# Designing a nanobody against a TusA-family surface: grease beside charge

The target is a sulfurtransferase TusA family protein from *Thermosphaera aggregans*. The site poses a mixed chemical problem. Its helices and loops offer a greasy patch, built around Pro52, Phe55, Leu58 and Val59, directly beside two positive charges, Lys62 and Lys63. Polar Asn26 and Asn36 lie nearby. A binder must cover the grease and answer the charge at once.

Target sequence: MRYLRYVNLGVKMEVDLTKSASCSDNPVTRILNLLNEGIKEFIVIVRKDTVPFDFARLVAMKKGYEVEKLEEAEIIVKLRFKKK

The starting binder is a nanobody, numbered sequentially along the chain shown rather than by an antibody scheme.

Starting binder sequence: QVKLEESGGGLVQAGGSLRLSCAASERLSDDDVVAWFRQAPGAEREFVAVIFMDDGDSYYADSVKGRFTISRDNAKVTVYLQMNNLKREDTAVYFCAVGSSEGVSLFEDAYDYWGQGTQVTVSS

Predicted complex (target, then binder):
């Protein structure tokens, strides 16, 4: 399987992190890895109880990213990270 | 390698205040974060607050926002937790922990070094 999909025209990378099953697969760690790789813009789908918006925004701002809520349901939120 | 020692716990009446200290055996790095967790009897450890050692930015659990303040000394050897307007549900053993800002998290498994804990008991 190739890494991630490249066939999406004009579509930002999107990662679903709502199904992390263990402590070692921590969604915050996965987001930090994306930030440290310097990916210019990406979208994550997370549970609000594991990645609160204000926490994600604080962490991202330290790496020079802005964070925007794209969609919000009761327990799930879709966040866009964009490098400034 | 770094050793942490919490102090300042004790018995306090509801509505009262306590200040916890977390003393590190050596100066902490700008790349470190320090968190406070707490554990009530029979419960899992619960995130309380975290401070970034480089600039002092902080994040708090909803249950303590506006009542607790995390801070650090200029030498980056001691981290504090000022706890105001204490409630019975704040009763717990409080632990400080150090981790990397590259792995900062609201979960205990992100933190490499832990103190032994200090008991806080809030009487009604």
């Amino acid at each position: 399987m190739r890494y991630l999909r490249y066939v999406n025209l004009g579509v930002k990378m999107e990662v679903d992190l709502t199904k992390s099953a263990s402590c070692s697969d921590n969604p915050v760690t996965r987001i930090l890895n994306l930030l440290n790789e310097g990916i210019k813009e990406f979208i994550v789908i997370v549970r609000k109880d594991t990645v609160p918006f204000d926490f994600a925004r604080l962490v991202a701002m330290k790496k020079g990213y802005e964070v925007e809520k794209l969609e919000e349901a009761e327990i799930i939120v879709k966040l866009r990270f964009k490098k400034k | 390698q770094v050793k942490l020692e919490e102090s300042g716990g004790g018995l306090v009446q509801a509505g009262g205040s306590l200040r916890l200290s977390c003393a590190a055996s050596e100066r902490l790095s700008d790349d470190d974060v320090v968190a406070w967790f707490r554990q009530a009897p029979g419960a899992e450890r619960e995130f309380v607050a975290v401070i970034f050692m480089d600039d002092g930015d902080s994040y708090y659990a909803d249950s303590v926002k506006g009542r607790f303040t995390i801070s650090r000394d200029n030498a980056k050897v001691t981290v504090y937790l000022q706890m105001n307007n204490l409630k019975r549900e704040d009763t717990a053993v409080y632990f400080c922990a150090v981790g990397s800002s590259e792995g900062v998290s609201l979960f205990e498994d992100a933190y490499d070094y832990w103190g032994q804990g200090t008991q806080v008991t809030v009487s009604s």

Two of its loops do the work. In CDR2, Phe52 covers target Leu58 and Lys62, Asp54, Asp55 and Asp57 all form salt bridges with target Lys62, and Tyr59 lies against target Asp54 and Phe55. In CDR3, Glu102 pairs with Lys63, while Val104, Leu106, Phe107 and Asp109 line the loop side of the site. Structures and binding changes alike come from a computational model judging predicted interfaces, not from measurement, so whether any design really binds is unknown.

Each design below alters the incumbent, the best design so far.

## 1. Glu102→Thr

Glu102, in CDR3, makes a hydrogen bond to target Asn36 and a salt bridge with target Lys63. The swap replaces its acid with a small, neutral side chain.

It is predicted to impair binding, and the starting design remains the incumbent. Thr102 keeps a hydrogen bond to Asn36 through its backbone, but the salt bridge is gone. Losing a negative charge beside a lysine is the likely reason.

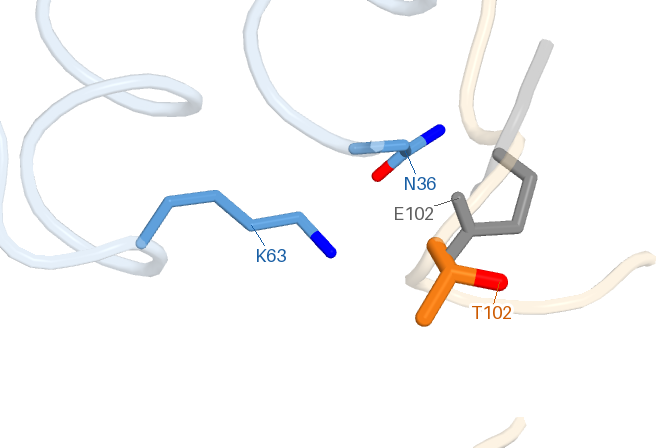
Glu102→Thr beside target Asn36 and Lys63, with the old side chain in gray, the new one in orange and the target's residues in blue. Dashes in these pictures mark polar contacts in a single prediction; only those that persist from model to model count as bonds in the text.

## 2. Gly103→Pro

Next along CDR3, Gly103 merely grazes target Leu32. The swap exchanges the most flexible residue for the most rigid.

Predicted affinity falls sharply, and the incumbent stands. The model finds no reliable placement for the new interface, so its contacts cannot be read. Proline's stiffness may not suit the shape this loop needs.

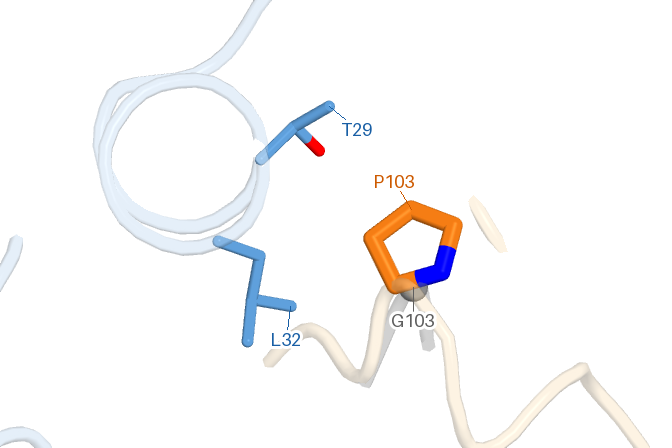
Gly103→Pro, with target Thr29 and Leu32.

## 3. Phe52→Arg

Phe52, in CDR2, lies against target Leu58 and Lys62. Arginine is long enough to reach the same area, but it carries a positive charge.

The swap is predicted to be severely damaging and is not kept. No trustworthy pose emerges. A plausible reason is that arginine gives up an aromatic surface and brings positive charge towards Lys62.

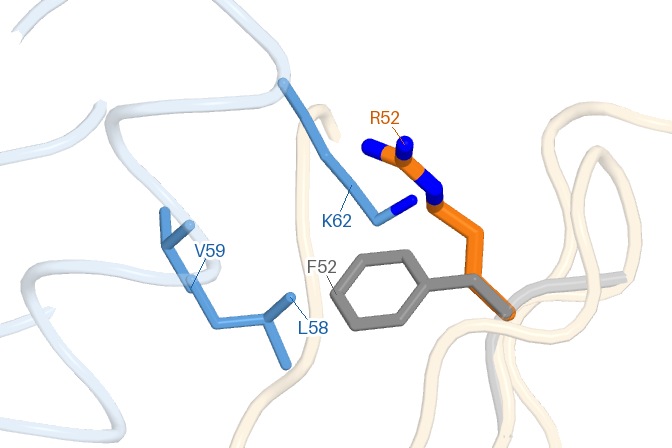
Phe52→Arg, laid onto the earlier design's pose, with target Leu58, Val59 and Lys62.

## 4. Gly103→Leu with Leu106→Phe

This design makes two CDR3 swaps. Gly103 has only its slight contact with target Leu32, whereas Leu106 nestles against target Pro52 and Phe55. Both positions gain hydrophobic bulk.

Computed binding goes down by a large margin, so both swaps are dropped. The interface cannot be placed with confidence. Added bulk may crowd the loop, but the pair does not show which swap matters.

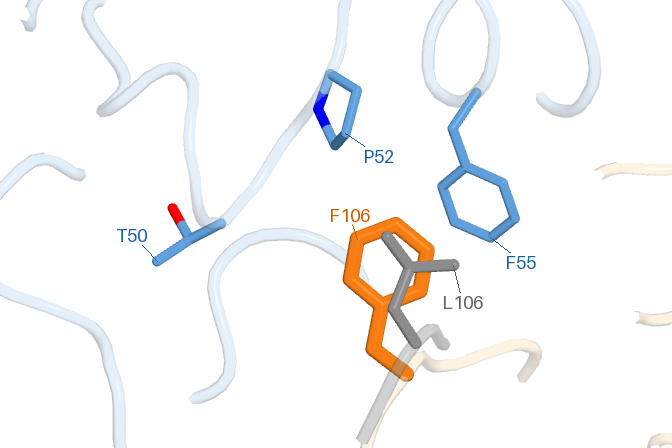
Leu106→Phe, with target Thr50, Pro52 and Phe55.

## 5. Asp55→Pro

Asp55 is one of the three CDR2 acids bridging to target Lys62. Proline can offer no charge in its place.

The swap is predicted to be damaging, and the incumbent is unchanged. Pro55 has no lasting contact with the target, and neighbouring Asp57 also lets go of Lys62. New contacts appear: a backbone hydrogen bond from Asp54 to Lys62, Tyr59 against Pro52, and Ser101 against Lys62. They seem not to repay the lost charge pairing.

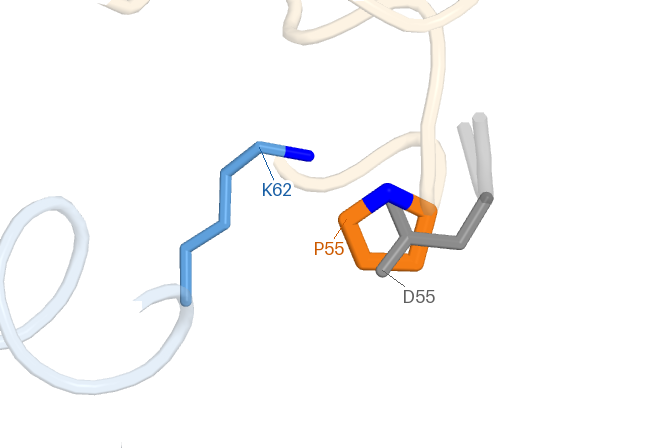
Asp55→Pro, with target Lys62.

## 6. Asp57→Ser

Asp57 touches target Leu58 and Lys62 and forms the third salt bridge to that lysine. Serine is smaller and neutral, though still polar.

Here predicted affinity rises, and the design carrying Ser57 becomes the incumbent. Ser57 makes a hydrogen bond to Lys62, and Tyr59 now also meets Pro52. With Asp54 and Asp55 still facing the lysine, a third acid may be more charge than it needs.

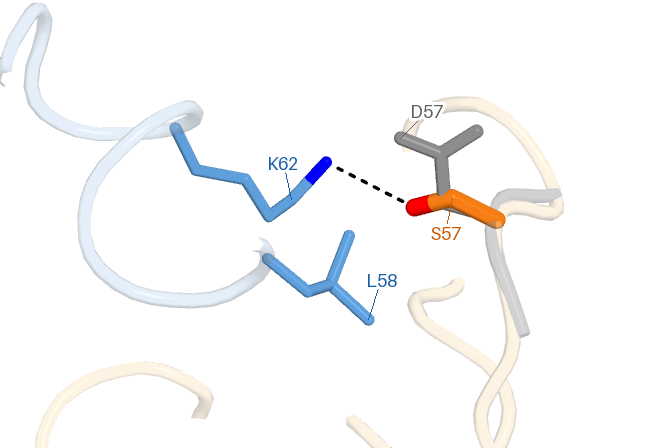
Asp57→Ser, with target Leu58 and Lys62.

## 7. Val104→Ile

Val104, in CDR3, rests on target Phe55. Isoleucine keeps the same character and adds one carbon.

The swap is predicted to be advantageous, and Ile104 joins Ser57 in the incumbent. The residue still rests on Phe55, while Ser57 loses its hydrogen bond to Lys62. A slightly larger greasy surface against an aromatic ring is a reasonable explanation.

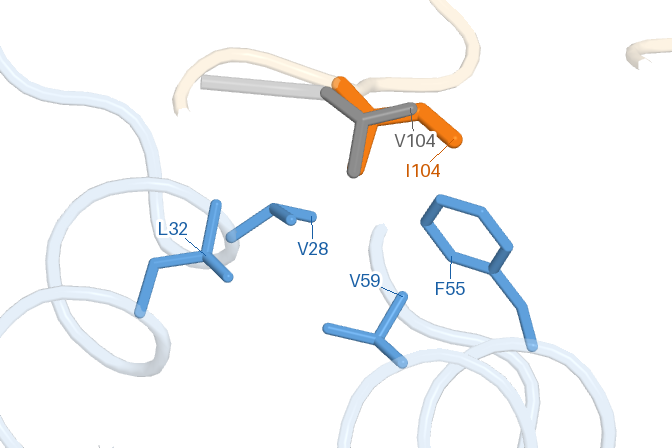
Val104→Ile, with target Val28, Leu32, Phe55 and Val59.

## 8. Ala110→Thr

Ala110, near the end of CDR3, has no steady contact with the target. Threonine adds a little bulk and a hydroxyl group.

Computed binding goes down, and Ala110 is retained. Thr110 just reaches target Asn26, and Ser57 regains its hydrogen bond to Lys62. Nothing in these contacts accounts for the loss.

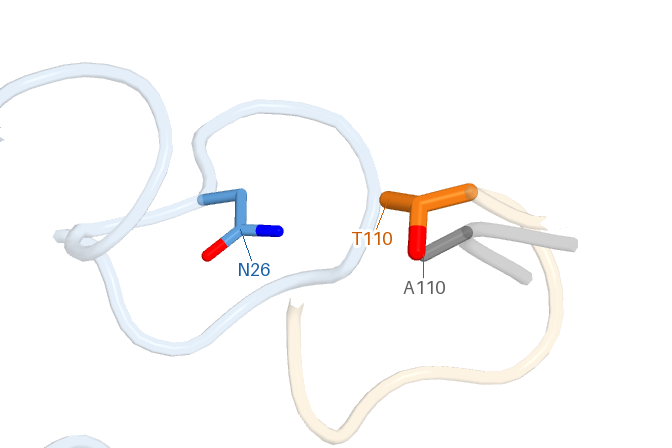
Ala110→Thr, with target Asn26.

## 9. Ser58→Ala

Ser58 sits in CDR2 with only a glancing contact to target Leu58. The swap removes its hydroxyl group.

It is predicted to be tolerated, with binding about the same, and the incumbent is left as it was. Ala58 has the same faint contact, which suggests that the hydroxyl does little here.

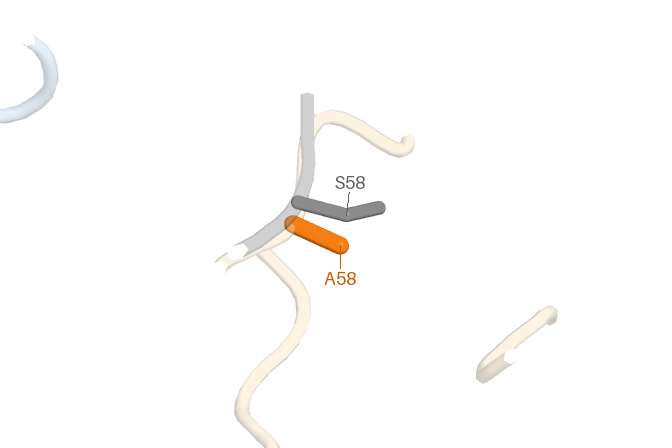
Ser58→Ala, where no target residue is close enough to be drawn.

## 10. Ser57→Phe

Ser57 now has only light contact with target Leu58 and Lys62. Phenylalanine would put a large aromatic ring there.

The model predicts weaker binding, and Ser57 stays. Phe57 does find greasy partners in Leu58 and Met61, so the contacts alone do not explain the result. Extra hydrophobic contact is evidently not always rewarded.

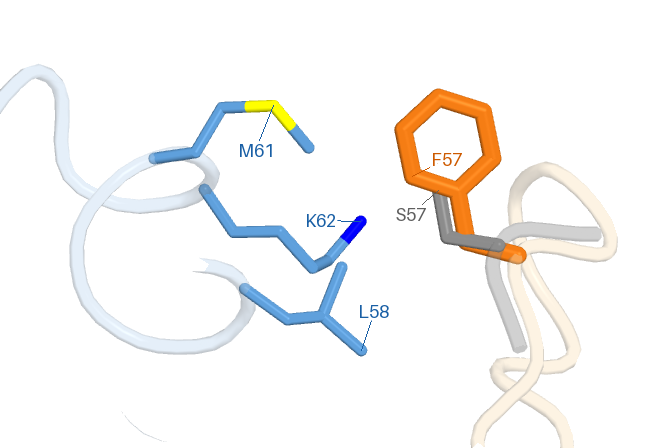
Ser57→Phe, with target Leu58, Met61 and Lys62.

## 11. Asp54→Glu with Gly103→Asp

The binder's Asp54 forms a salt bridge with target Lys62, and Gly103 brushes Leu32. The first swap lengthens an acid; the second introduces one.

Together they are predicted to impair binding, and neither is carried forward. Glu54 keeps only a weak contact with Lys62, and Asp103 still just brushes Leu32. Ser57 regains its hydrogen bond to Lys62, and Ile104 reaches Val59. The lost salt bridge is a likely cause, though Asp103 may contribute.

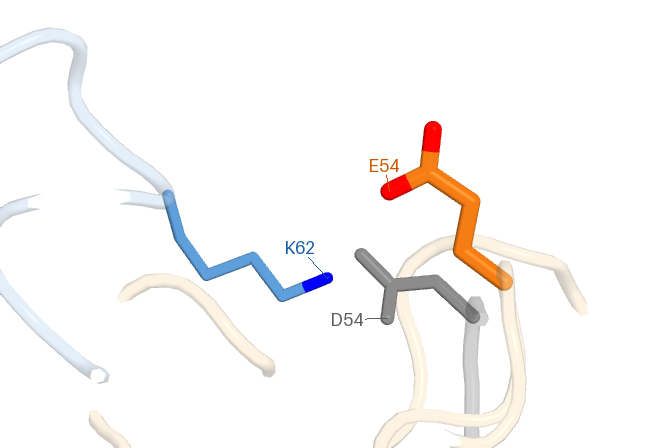
Asp54→Glu, with target Lys62.

## 12. Tyr59→Arg

Tyr59, in CDR2, lies against target Asp54 and Phe55. Arginine could attract the aspartate but has no ring to set against the phenylalanine.

Predicted affinity falls steeply, and Tyr59 remains. The model offers no dependable pose. Losing the broad, uncharged aromatic ring probably costs more than a new charge can return.

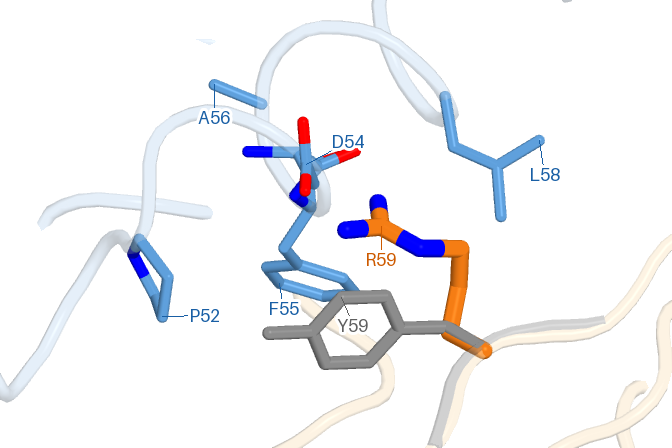
Tyr59→Arg, laid onto the earlier design's pose, with target Pro52, Asp54, Phe55, Ala56 and Leu58.

## 13. Ser57→Ala with Tyr59→Ile

Both swaps fall in CDR2. Ser57 lightly touches target Leu58 and Lys62; Tyr59 covers Asp54 and Phe55. One loses a hydroxyl, the other an aromatic ring.

The pair is predicted to be strongly damaging, so the incumbent holds. Its interface cannot be placed reliably. Loss of the ring is a natural suspect, but the two effects are not separated.

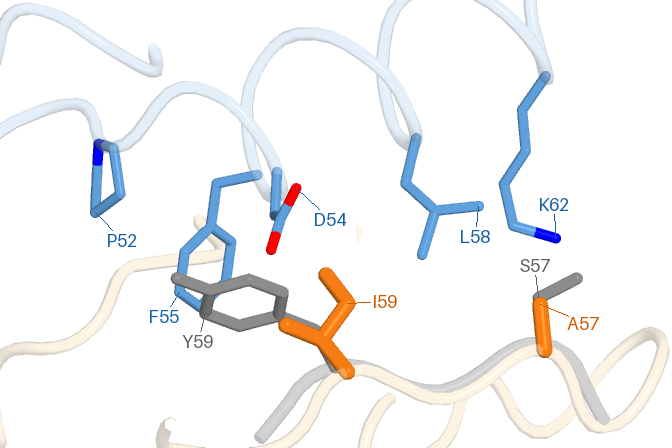
Ser57→Ala and Tyr59→Ile, with target Pro52, Asp54, Phe55, Leu58 and Lys62.

## 14. Phe52→Val

Phe52 still covers target Leu58 and Lys62. Valine is also hydrophobic, but much smaller and not aromatic.

Computed binding drops a long way, and Phe52 is kept. Again no credible pose results. Hydrophobic character alone seems insufficient here; size, aromaticity or both appear to matter.

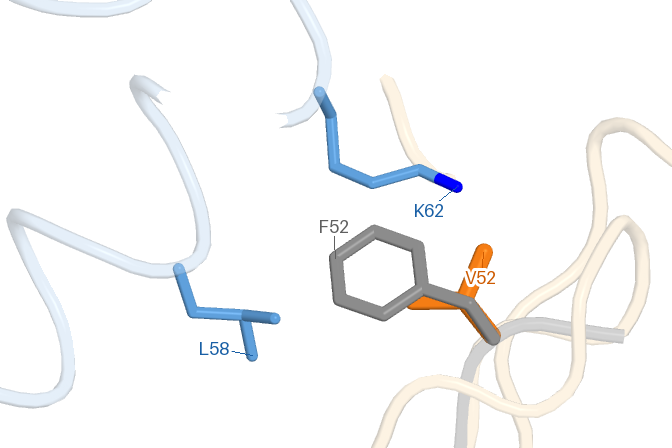
Phe52→Val, with target Leu58 and Lys62.

## 15. Tyr59→Gly with Ser105→Ile

Tyr59 supplies the CDR2 contact with target Asp54 and Phe55, while Ser105, in CDR3, skims Val28 and Phe55. One swap strips away a side chain, and the other enlarges one.

The combination is predicted to impair binding badly, and it is set aside. No firm interface can be read. Glycine leaves nothing to cover Phe55, but Ile105 could share the blame.

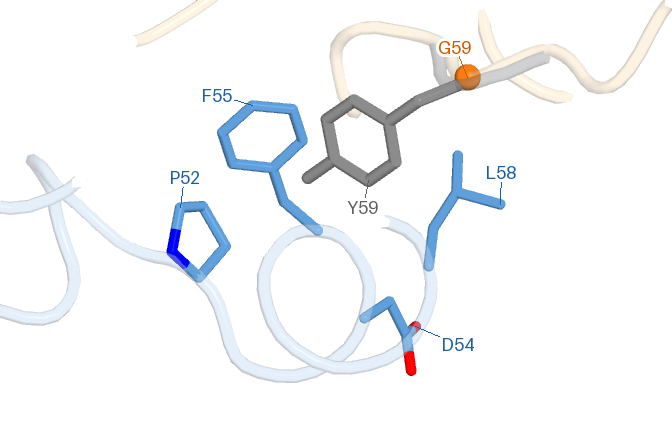
Tyr59→Gly, laid onto the earlier design's pose, with target Pro52, Asp54, Phe55 and Leu58.

## 16. Phe52→Trp with Gly103→Arg

Phe52 lies on target Leu58 and Lys62, and Gly103 barely meets Leu32. The first swap enlarges an aromatic; the second adds a long, positively charged side chain.

Together they are predicted to improve binding, and both enter the incumbent alongside Ser57 and Ile104. Trp52 keeps the old partners and adds Val59, while Arg103 lightly touches Asn26, Thr29 and Leu32. The broader aromatic surface is a likely contributor, but Arg103's share is unknown.

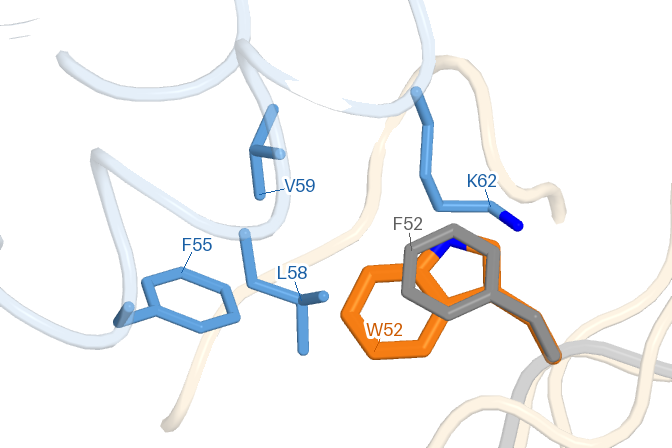
Phe52→Trp, with target Phe55, Leu58, Val59 and Lys62.

## 17. Ser105→Leu

Ser105 makes slight contact with target Asn26 and Phe55. Leucine is larger and greasy.

This swap is predicted to be highly damaging, and Ser105 stays. Leu105 settles against Asn26 and Val28, but Phe107 loses its contact with Thr50. The extra bulk may disturb its neighbour in the loop.

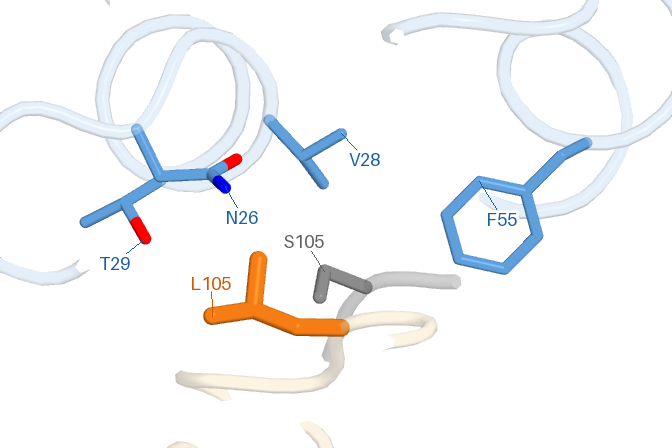
Ser105→Leu, with target Asn26, Val28, Thr29 and Phe55.

## 18. Tyr59→Ile with Ser101→Met

Tyr59 holds its place against target Asp54 and Phe55; Ser101, in CDR3, grazes Leu32. Both swaps install flexible or branched hydrophobic side chains.

Predicted affinity falls greatly, leaving the incumbent in place. Ile59 keeps both partners and adds Leu58, Met101 grazes Lys62, Ser57 meets Leu58, and the binder's Lys65 bridges to target Asp54. Against these gains, Asp109 loses Cys23. The contacts do not explain so large a fall.

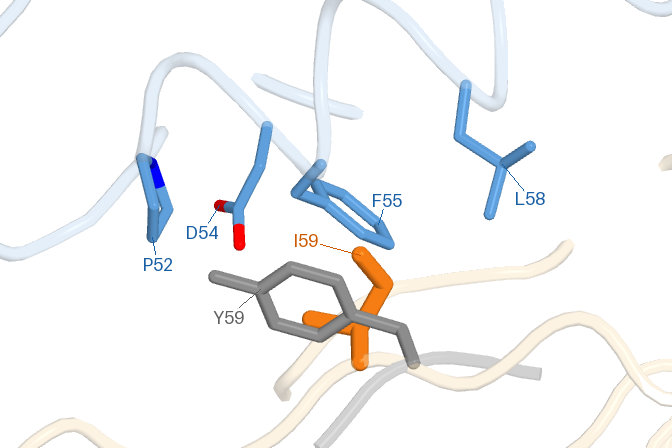
Tyr59→Ile, with target Pro52, Asp54, Phe55 and Leu58.

## 19. Tyr59→His with Ser105→Met

Tyr59 again starts on target Asp54 and Phe55, and Ser105 has its faint contacts with Asn26 and Phe55. Histidine keeps a smaller ring; methionine adds greasy length.

The pair is predicted to be severely damaging and is rejected. His59 retains Phe55 but not Asp54. Met105 gains Cys23, Asn26 and Val28, Ser57 meets Leu58, and the binder's Lys65 bridges to target Asp54. A smaller, more polar ring may serve poorly, but the swaps cannot be judged apart.

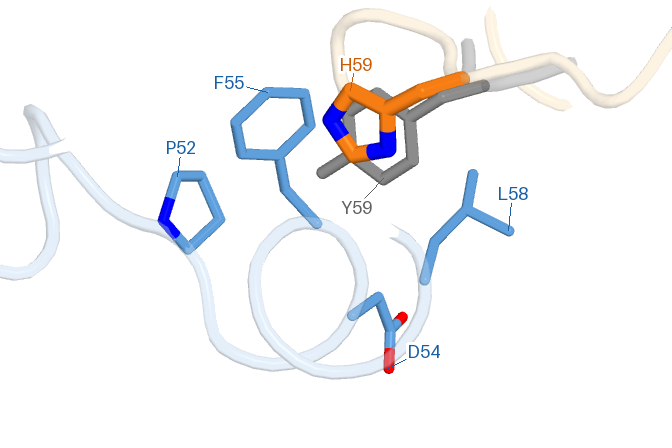
Tyr59→His, with target Pro52, Asp54, Phe55 and Leu58.

## The best design

The overall best is design 16, which carries Trp52, Ser57, Arg103 and Ile104. Its predicted affinity is far better than that of the starting binder, although its modelled interface is only moderately confident.

Final binder sequence: QVKLEESGGGLVQAGGSLRLSCAASERLSDDDVVAWFRQAPGAEREFVAVIWMDDGSSYYADSVKGRFTISRDNAKVTVYLQMNNLKREDTAVYFCAVGSSERISLFEDAYDYWGQGTQVTVSS

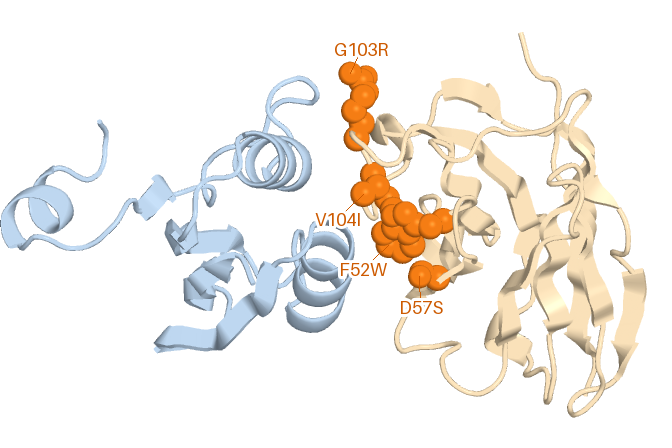
The whole final complex, with the target in pale blue, the binder in pale orange and the side chains that differ from the start as orange spheres.

## What this target wants from a binder

The predictions favor a large aromatic at position 52, over target Leu58, Val59 and Lys62. Arginine and valine both fare very badly there; tryptophan does well, though only alongside Arg103. They also favor tyrosine at 59, against target Asp54 and Phe55. Every replacement is heavily penalized, but only arginine was tried alone.

For charge, they favor keeping Asp55 and Glu102 to face Lys62 and Lys63, and probably Asp54, whose swap to glutamate came with another change. More acid is not better: serine beats aspartate at 57, where phenylalanine also disappoints.

In CDR3, isoleucine at 104 suits Phe55, and a small serine at 105 looks important, since leucine alone is very costly there. Position 103 should not be proline; arginine is acceptable in company with Trp52. Above all, contacts gained are no guarantee: several designs add them and are still predicted to bind less well.